# Fitting a nanobody to ribosome-binding factor A

An arginine near the start of the target chain, long and positively charged, stands out at a site built from helices and neighboring loops. The target is ribosome-binding factor A from a candidate division WOR-3 bacterium, and the binder is a nanobody with three variable loops, CDR1, CDR2 and CDR3. None of these nanobodies has been made or tested, so every structure and outcome here is a computed prediction.

Target sequence: MKNRVKRVGELLKETIAEIILKEFDNPHLGLVTITAVEMTRDLKQATIFFTCYGNENKELTAKKILNNSKGYIKERLKNKIILKYMPELKFEIDETLKKQQRIDKLLKKLKADEGNNTGE

Starting nanobody: QVQLVESGGGLVQAGGSLRLSCVVSGSFDAILRMGWYRQAPGKQRELVAAIAFLGSINYVDSVKGRFTISKDNAKKTVYLQMNSLKPEDTADYFCNLKVLGDYTEEVWGQGTQVTVSS

Residues are numbered sequentially along each chain, without an antibody numbering scheme. Each step mutates the template, meaning the best nanobody so far, and is judged against it.

Step 1. Phe28Leu/Ile31Ala/Phe53Arg/Asp102Glu alters all three loops. The starting nanobody has no reliable placement on the target, so the old residues have no contacts to assign. The combination is predicted to be damaging, and the template stays. The variant cannot be placed reliably either, which leaves the decline unexplained.

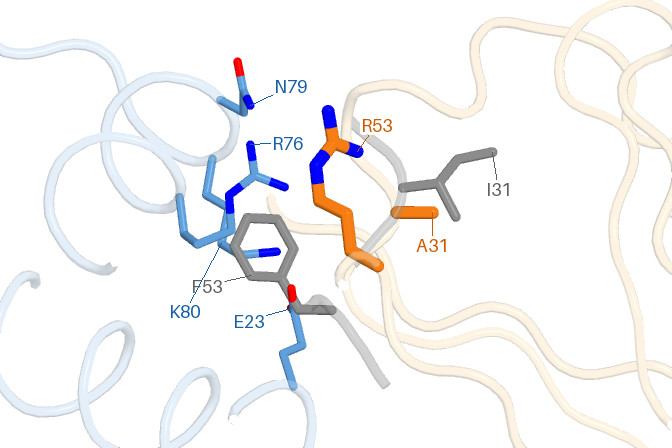
Phe53Arg and Ile31Ala near target Glu23, Arg76, Asn79 and Lys80, with the old binder laid onto the new pose, old side chains in gray, new ones in orange and target residues in blue. The close-ups each come from a single predicted structure, whose polar contacts are dashed; the text counts only contacts that most of the models share.

Step 2. Phe53Leu/Gly101Arg removes an aromatic ring from CDR2 and adds a positive charge to CDR3, again at positions without known partners. The pair is predicted to be tolerated, making little difference, and is not carried forward. How the nanobody sits on the target remains uncertain.

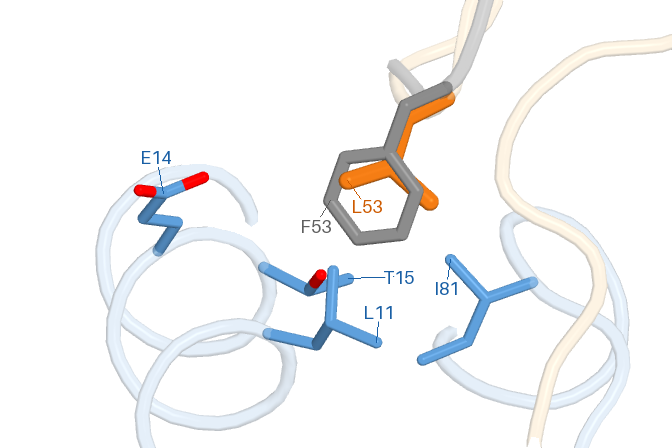
Phe53Leu with target Leu11, Glu14, Thr15 and Ile81.

Step 3. Phe53His/Leu54Ile/Leu100Ile/Gly101Asn changes adjacent pairs in CDR2 and CDR3 of the still unplaced nanobody. Predicted to be advantageous, this set becomes the template, and a defined interface appears. His53 rests against target Leu11 and Ile81 and hydrogen-bonds to Glu14, while Ile100 lies along target Arg4, Arg7 and Val8. Ile54 only grazes target Lys80, and Asn101 finds no consistent partner. Histidine plausibly suits a greasy patch edged by an acid, though this step cannot divide the credit among the mutations.

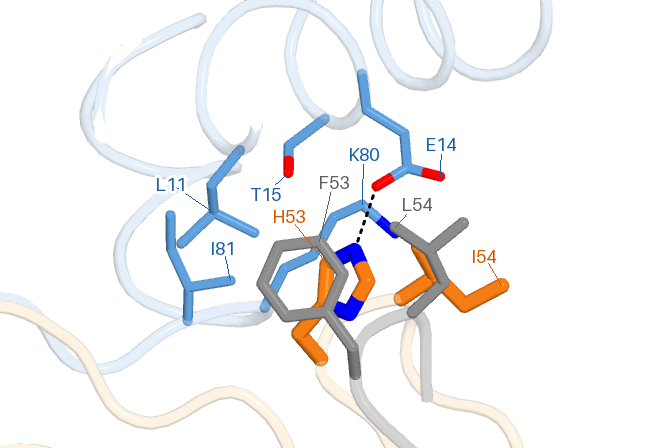
Phe53His and Leu54Ile beside target Leu11, Glu14, Thr15, Lys80 and Ile81.

Step 4. Phe28Gly/Ile31Val/Ile100Val/Glu105Gln shrinks three hydrophobic residues and neutralizes an acid. In the template, Phe28 and Ile31 press against target Ile82, Ile100 covers the helix bearing target Arg4 and Arg7, and Glu105 skims that same Arg7. The result is predicted to be severely damaging, and the defined pose disappears. Losing hydrophobic surface in two regions at once is a possible cause.

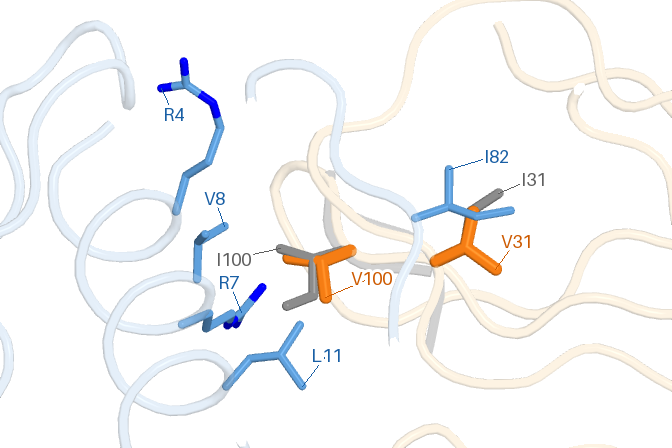
Ile100Val and Ile31Val with target Arg4, Arg7, Val8, Leu11 and Ile82.

Step 5. His53Phe/Asp102Gly replaces the histidine bonded to target Glu14 and an aspartate that forms a salt bridge, a pairing of opposite charges, with target Arg4. Together they are predicted to be highly damaging. No dependable pose remains, perhaps because neither new residue can reproduce its predecessor's polar contact.

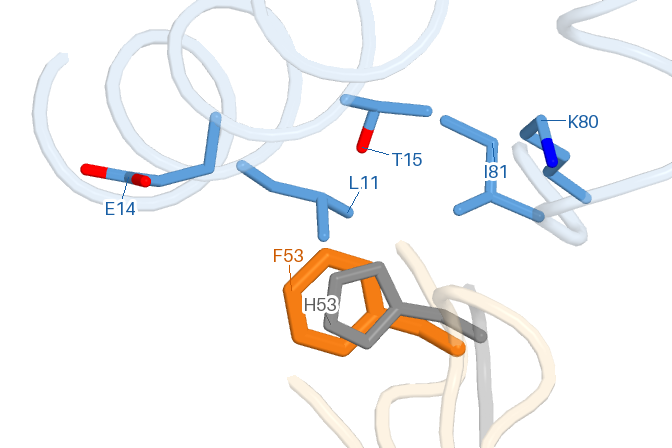
His53Phe near target Leu11, Glu14, Thr15, Lys80 and Ile81.

Step 6. Phe28Gly/Asp29Leu/Asp102Tyr/Glu105Ile removes the ring on target Ile82 and three acids. Asp29 and Asp102 both pair with target Arg4, and Glu105 lies at the edge of target Arg7. Asp29 also touches target Leu43 and shares a backbone hydrogen bond with Lys84. This set is predicted to be very damaging, leaving no reliable placement. Stripping negative charge from opposite the arginines probably contributes.

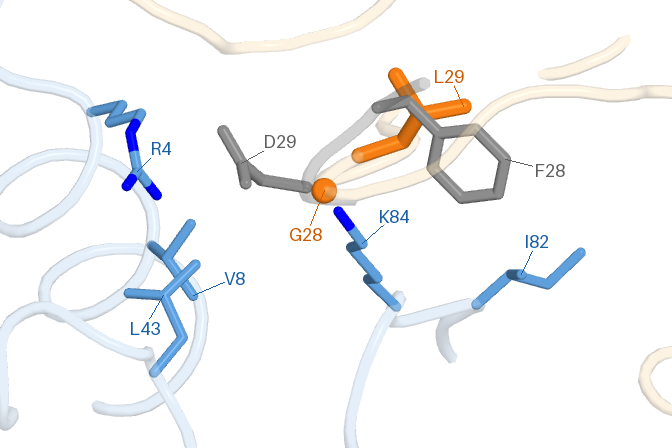
Asp29Leu and Phe28Gly, laid onto the earlier design's pose, with target Arg4, Leu43, Ile82 and Lys84.

Step 7. Phe28Tyr/Ala30Val/Ala52Phe/Asp102Ala enlarges three side chains and trims one. Phe28 leans on target Ile82, Ala30 brushes target Leu11, Ile82 and Leu83, Ala52 has no regular contact, and Asp102 bridges to target Arg4. The predicted effect is strongly damaging. With the pose now uncertain, crowding and the missing salt bridge are both plausible causes.

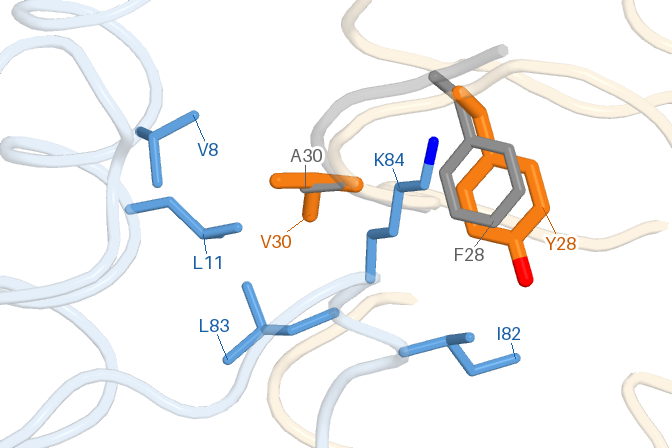
Ala30Val and Phe28Tyr among target Val8, Leu11, Ile82, Leu83 and Lys84.

Step 8. Asp29Tyr/Ile31Phe/His53Tyr/Ile100Leu introduces three bulky rings and shifts a side-chain branch. The old residues meet the target at Arg4, Ile82, Glu14 and Val8 respectively, among other contacts. These mutations are predicted to be severely damaging, and the nanobody loses its defined position. So much of the interface changes that no single mutation can be blamed.

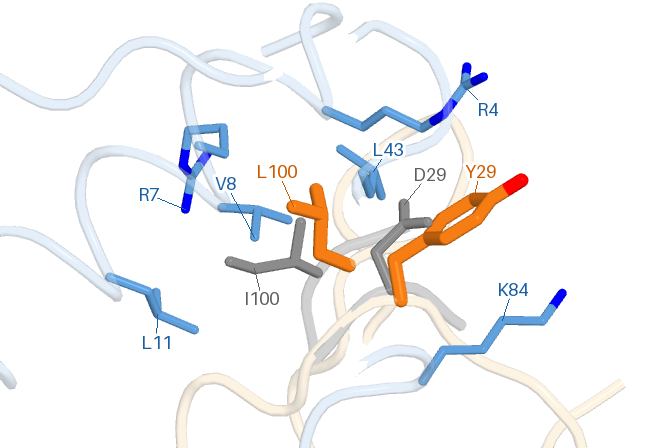
Asp29Tyr and Ile100Leu with target Arg4, Arg7, Val8, Leu11, Leu43 and Lys84.

Step 9. Ile31Val/Ile54Gln changes two isoleucines. Ile31 holds target Ile82 through packing and a hydrogen bond between backbones, whereas Ile54 just reaches target Lys80. The pair is predicted to be tolerated, with no real gain, so the template stands. Val31 keeps both interactions, and Gln54 lightly touches target Glu18. A smaller branched residue apparently suffices at 31, which suggests that the trouble in step 4 involves the other mutations.

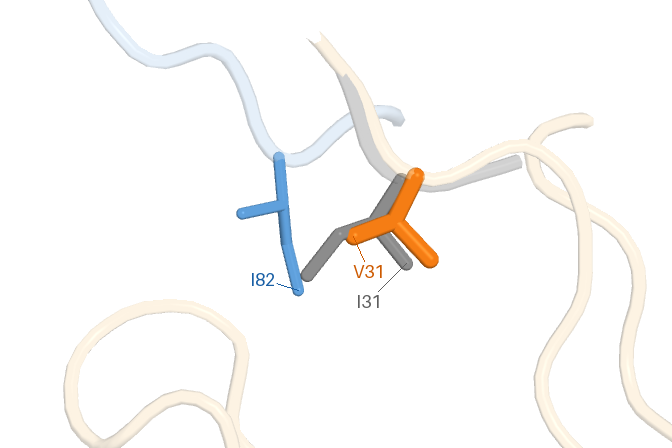
Ile31Val next to target Ile82.

Step 10. Ala52Gly/Glu105Asp shortens two residues by one carbon each. Ala52 has no lasting target contact, and Glu105 only grazes target Arg7. The prediction is advantageous, and both mutations enter the template. Asp105 forms a salt bridge with Arg7, and the backbone of nanobody Val99 gains a hydrogen bond to the same arginine. The shorter acid seems to position its charge better. Gly52 still has no steady partner, but it could contribute through loop shape.

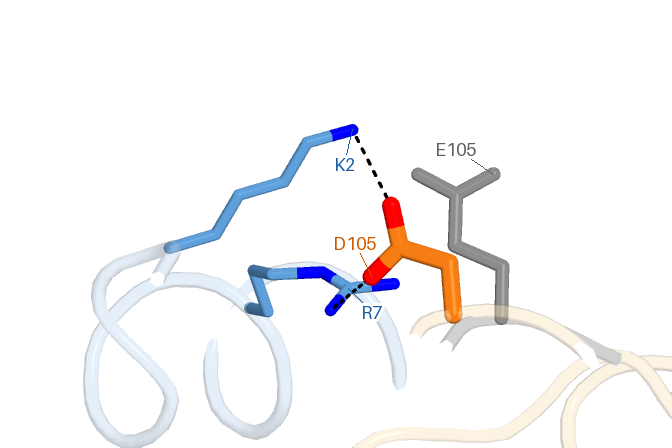
Glu105Asp with target Lys2 and Arg7.

Step 11. His53Phe now comes alone, replacing the ring that lies against target Leu11 and Ile81 and hydrogen-bonds to Glu14. It is predicted to be highly damaging. Phe53 sits against Leu11 and Glu14, but the hydrogen bond and the Ile81 contact are gone. Phenylalanine has no ring nitrogen to offer the acid, so histidine's polarity probably matters, which supports a role for it in step 3.

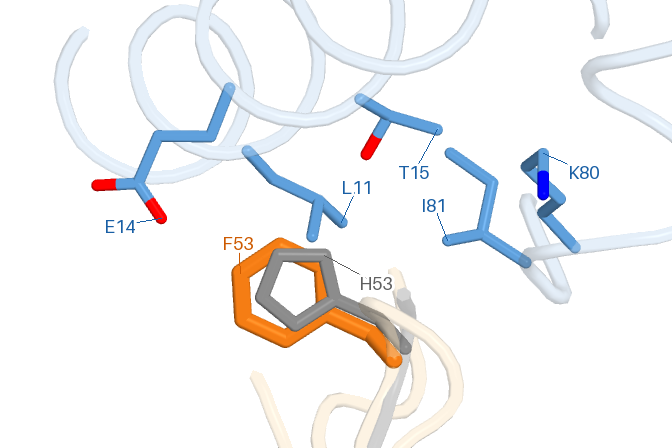
His53Phe beside target Leu11, Glu14, Thr15, Lys80 and Ile81.

Step 12. Phe28Glu/Asp105Glu swaps the ring on target Ile82 for an acid and lengthens the aspartate paired with target Arg7. A damaging effect is predicted. Glu28 makes a backbone hydrogen bond with target Lys84 but gives up the Ile82 packing, and Glu105 returns to a glancing contact with Arg7. The new bond apparently cannot repay those losses.

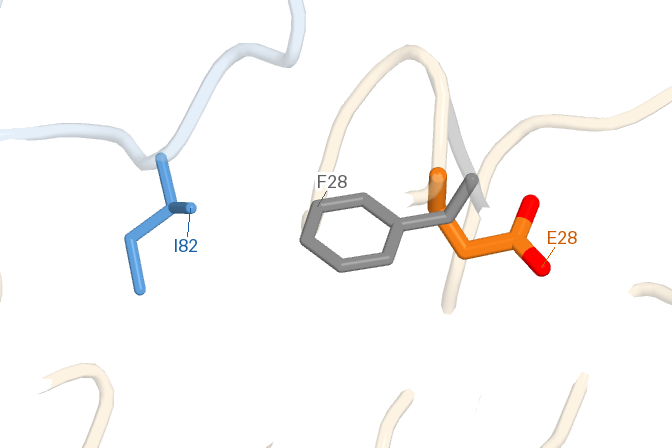
Phe28Glu with target Ile82.

Step 13. Asp29Pro/Ile100Leu changes two neighbors of target Arg4, the acid that pairs with it and the isoleucine that also covers Arg7 and Val8. The combination is predicted to be damaging. Pro29 keeps the backbone bond to target Lys84 and touches Arg4 without a salt bridge, while Leu100 trades Arg4 for target Leu11. Nanobody Ser27, Asn101 and Asp102 gain hydrogen bonds to target Lys84, Arg7 and Arg4 respectively, but nanobody Val99 and Asp105 lose their links to Arg7. The lost charge pairs likely outweigh the additions.

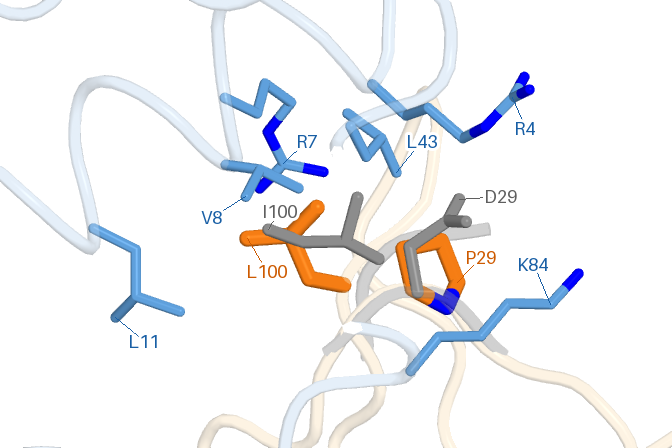
Asp29Pro and Ile100Leu near target Arg4, Arg7, Val8, Leu11, Leu43 and Lys84.

Step 14. Asp29Ser/Ile100Met replaces the same two partners of target Arg4 with a small polar residue and a flexible hydrophobic one. This pairing is predicted to be severely damaging, and no trustworthy pose emerges. Serine lacks the charge and methionine the branched shape, and either loss could matter.

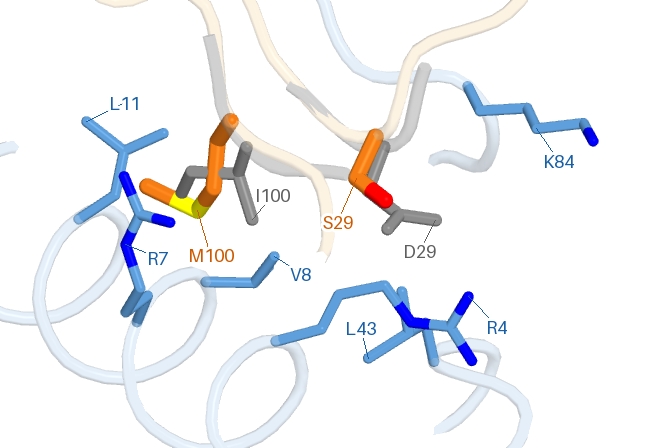
Asp29Ser and Ile100Met with target Arg4, Arg7, Val8, Leu11, Leu43 and Lys84.

Step 15. His53Ile/Asp105Gln exchanges the hydrogen-bond partner of target Glu14 and the salt-bridge partner of target Arg7. The change is predicted to be strongly damaging. The nanobody's placement becomes uncertain, plausibly because isoleucine's side chain cannot hydrogen-bond and glutamine carries no charge.

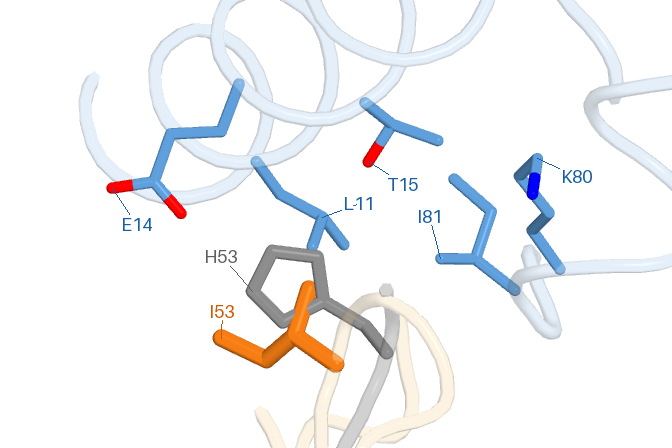
His53Ile among target Leu11, Glu14, Thr15, Lys80 and Ile81.

Step 16. Leu32Pro changes a CDR1 residue that rests on target Leu11. This single mutation is predicted to be advantageous and joins the template. Pro32 keeps the contact, and nanobody Ile100 now reaches Leu11 as well. Proline restricts the backbone and is more compact than leucine, so it may steady CDR1 while letting CDR3 settle closer.

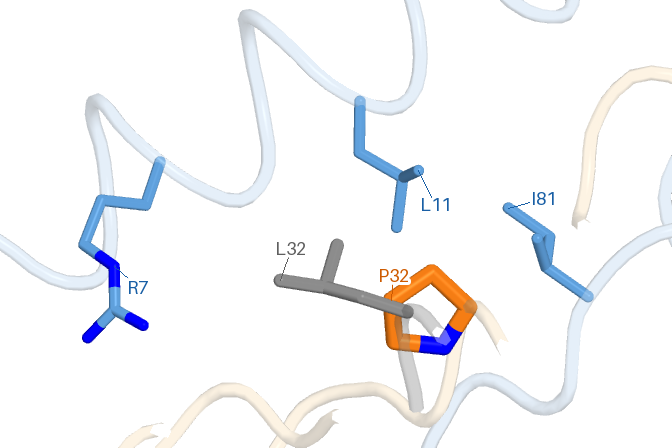
Leu32Pro with target Arg7, Leu11 and Ile81.

Step 17. Ser27Asp/Ala30Arg puts charges at two small CDR1 positions. Ser27 skims target Lys84, and Ala30 makes light contact with target Leu11, Ile82 and Leu83. The predicted outcome is very damaging, with no reliable pose. Arginine is probably too large for Ala30's hydrophobic surroundings. That would fit Ala30Val in step 7, although neither mutation is tried alone.

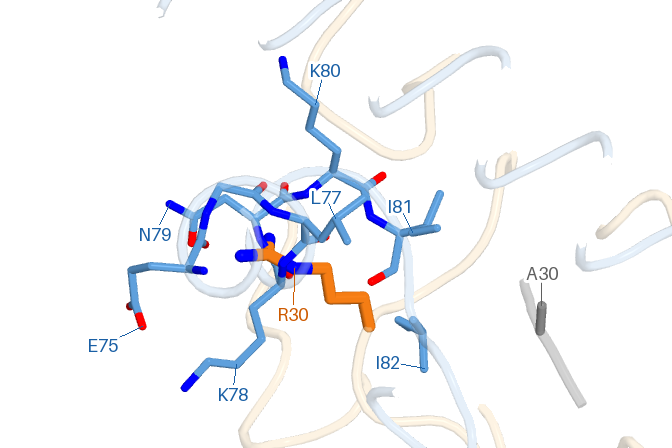
Ala30Arg, laid onto the earlier design's pose, with the target stretch from Glu75 to Ile82.

Step 18. Asp29Trp/Asp102Thr replaces both acids that pair with target Arg4. Doing so is predicted to be highly damaging. Trp29 spreads over target Arg4, Leu43, Lys84 and Tyr85 and keeps the backbone bond, but Thr102 finds no steady partner. Nanobody Val99 also loses its bond to target Arg7, and Ile100 slips off Arg4. Broader packing appears to be a poor substitute for the salt bridges.

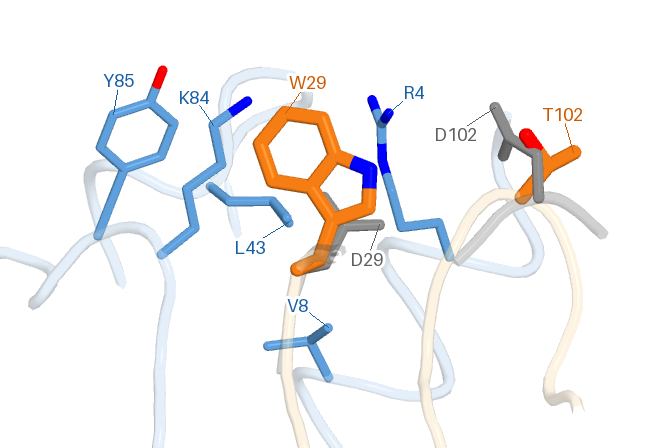
Asp29Trp and Asp102Thr with target Arg4, Val8, Leu43, Lys84 and Tyr85.

Step 19. Asp29Ser alone changes the residue that links target Arg4, Leu43 and Lys84. It is predicted to be severely damaging, and the defined pose is lost, so this mutation could account for step 14 by itself. The missing charge is the likeliest cause, though the milder result with proline in step 13 hints that loop shape also counts.

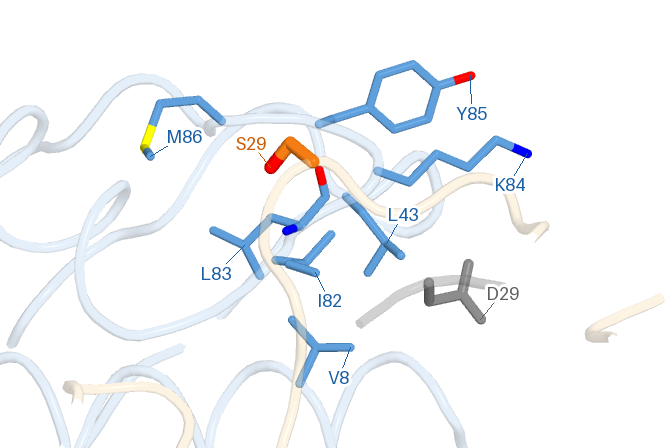
Asp29Ser, laid onto the earlier design's pose, with target Val8, Leu43 and Ile82 through Met86.

The best design is the template from step 16, which carries Leu32Pro/Ala52Gly/Phe53His/Leu54Ile/Leu100Ile/Gly101Asn/Glu105Asp. Together these mutations are predicted to be strongly advantageous over the start, although the modelled interface is only moderately certain.

Final nanobody: QVQLVESGGGLVQAGGSLRLSCVVSGSFDAIPRMGWYRQAPGKQRELVAAIGHIGSINYVDSVKGRFTISKDNAKKTVYLQMNSLKPEDTADYFCNLKVINDYTDEVWGQGTQVTVSS

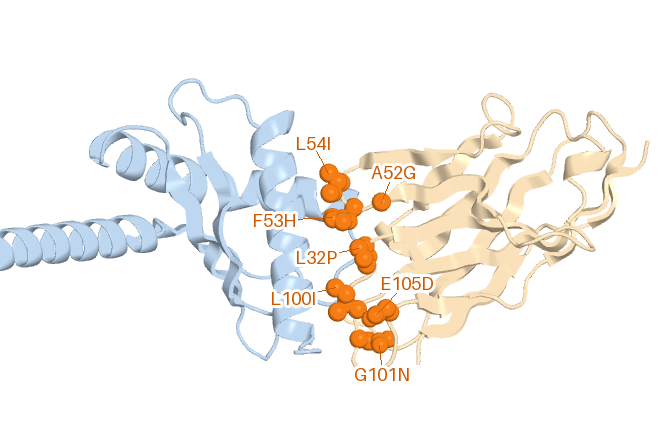
The whole final complex, with the target in pale blue, the nanobody in pale orange and the side chains that differ from the start as orange spheres.

What does this target want from a binder? The predictions favor acids facing its arginines: nanobody Asp29 and Asp102 for target Arg4, and Asp105, in preference to glutamate, for target Arg7. The evidence is firmest for Asp29, the only one mutated alone. They also favor histidine at nanobody position 53, where one ring can lie against target Leu11 and Ile81 while hydrogen-bonding to Glu14.

Around those polar contacts, the predictions favor closely fitted hydrophobic residues. Nanobody Pro32 and Ile100 share target Leu11, while nanobody Phe28, Ile31 and Met34 gather around target Ile82. Backbone hydrogen bonds tie nanobody positions 29 and 31 to target Lys84 and Ile82, and framework residues Lys71 and Asn73 bond to the target backbone at Lys80 and Lys78. Valine at 31 and glutamine at 54 appear acceptable.

The changes to avoid, on these predictions, are neutralizing the aspartates, making position 53 purely hydrophobic and, less certainly, removing the ring at 28 or enlarging Ala30. Extra contacts bought at the cost of a salt bridge are not predicted to pay off.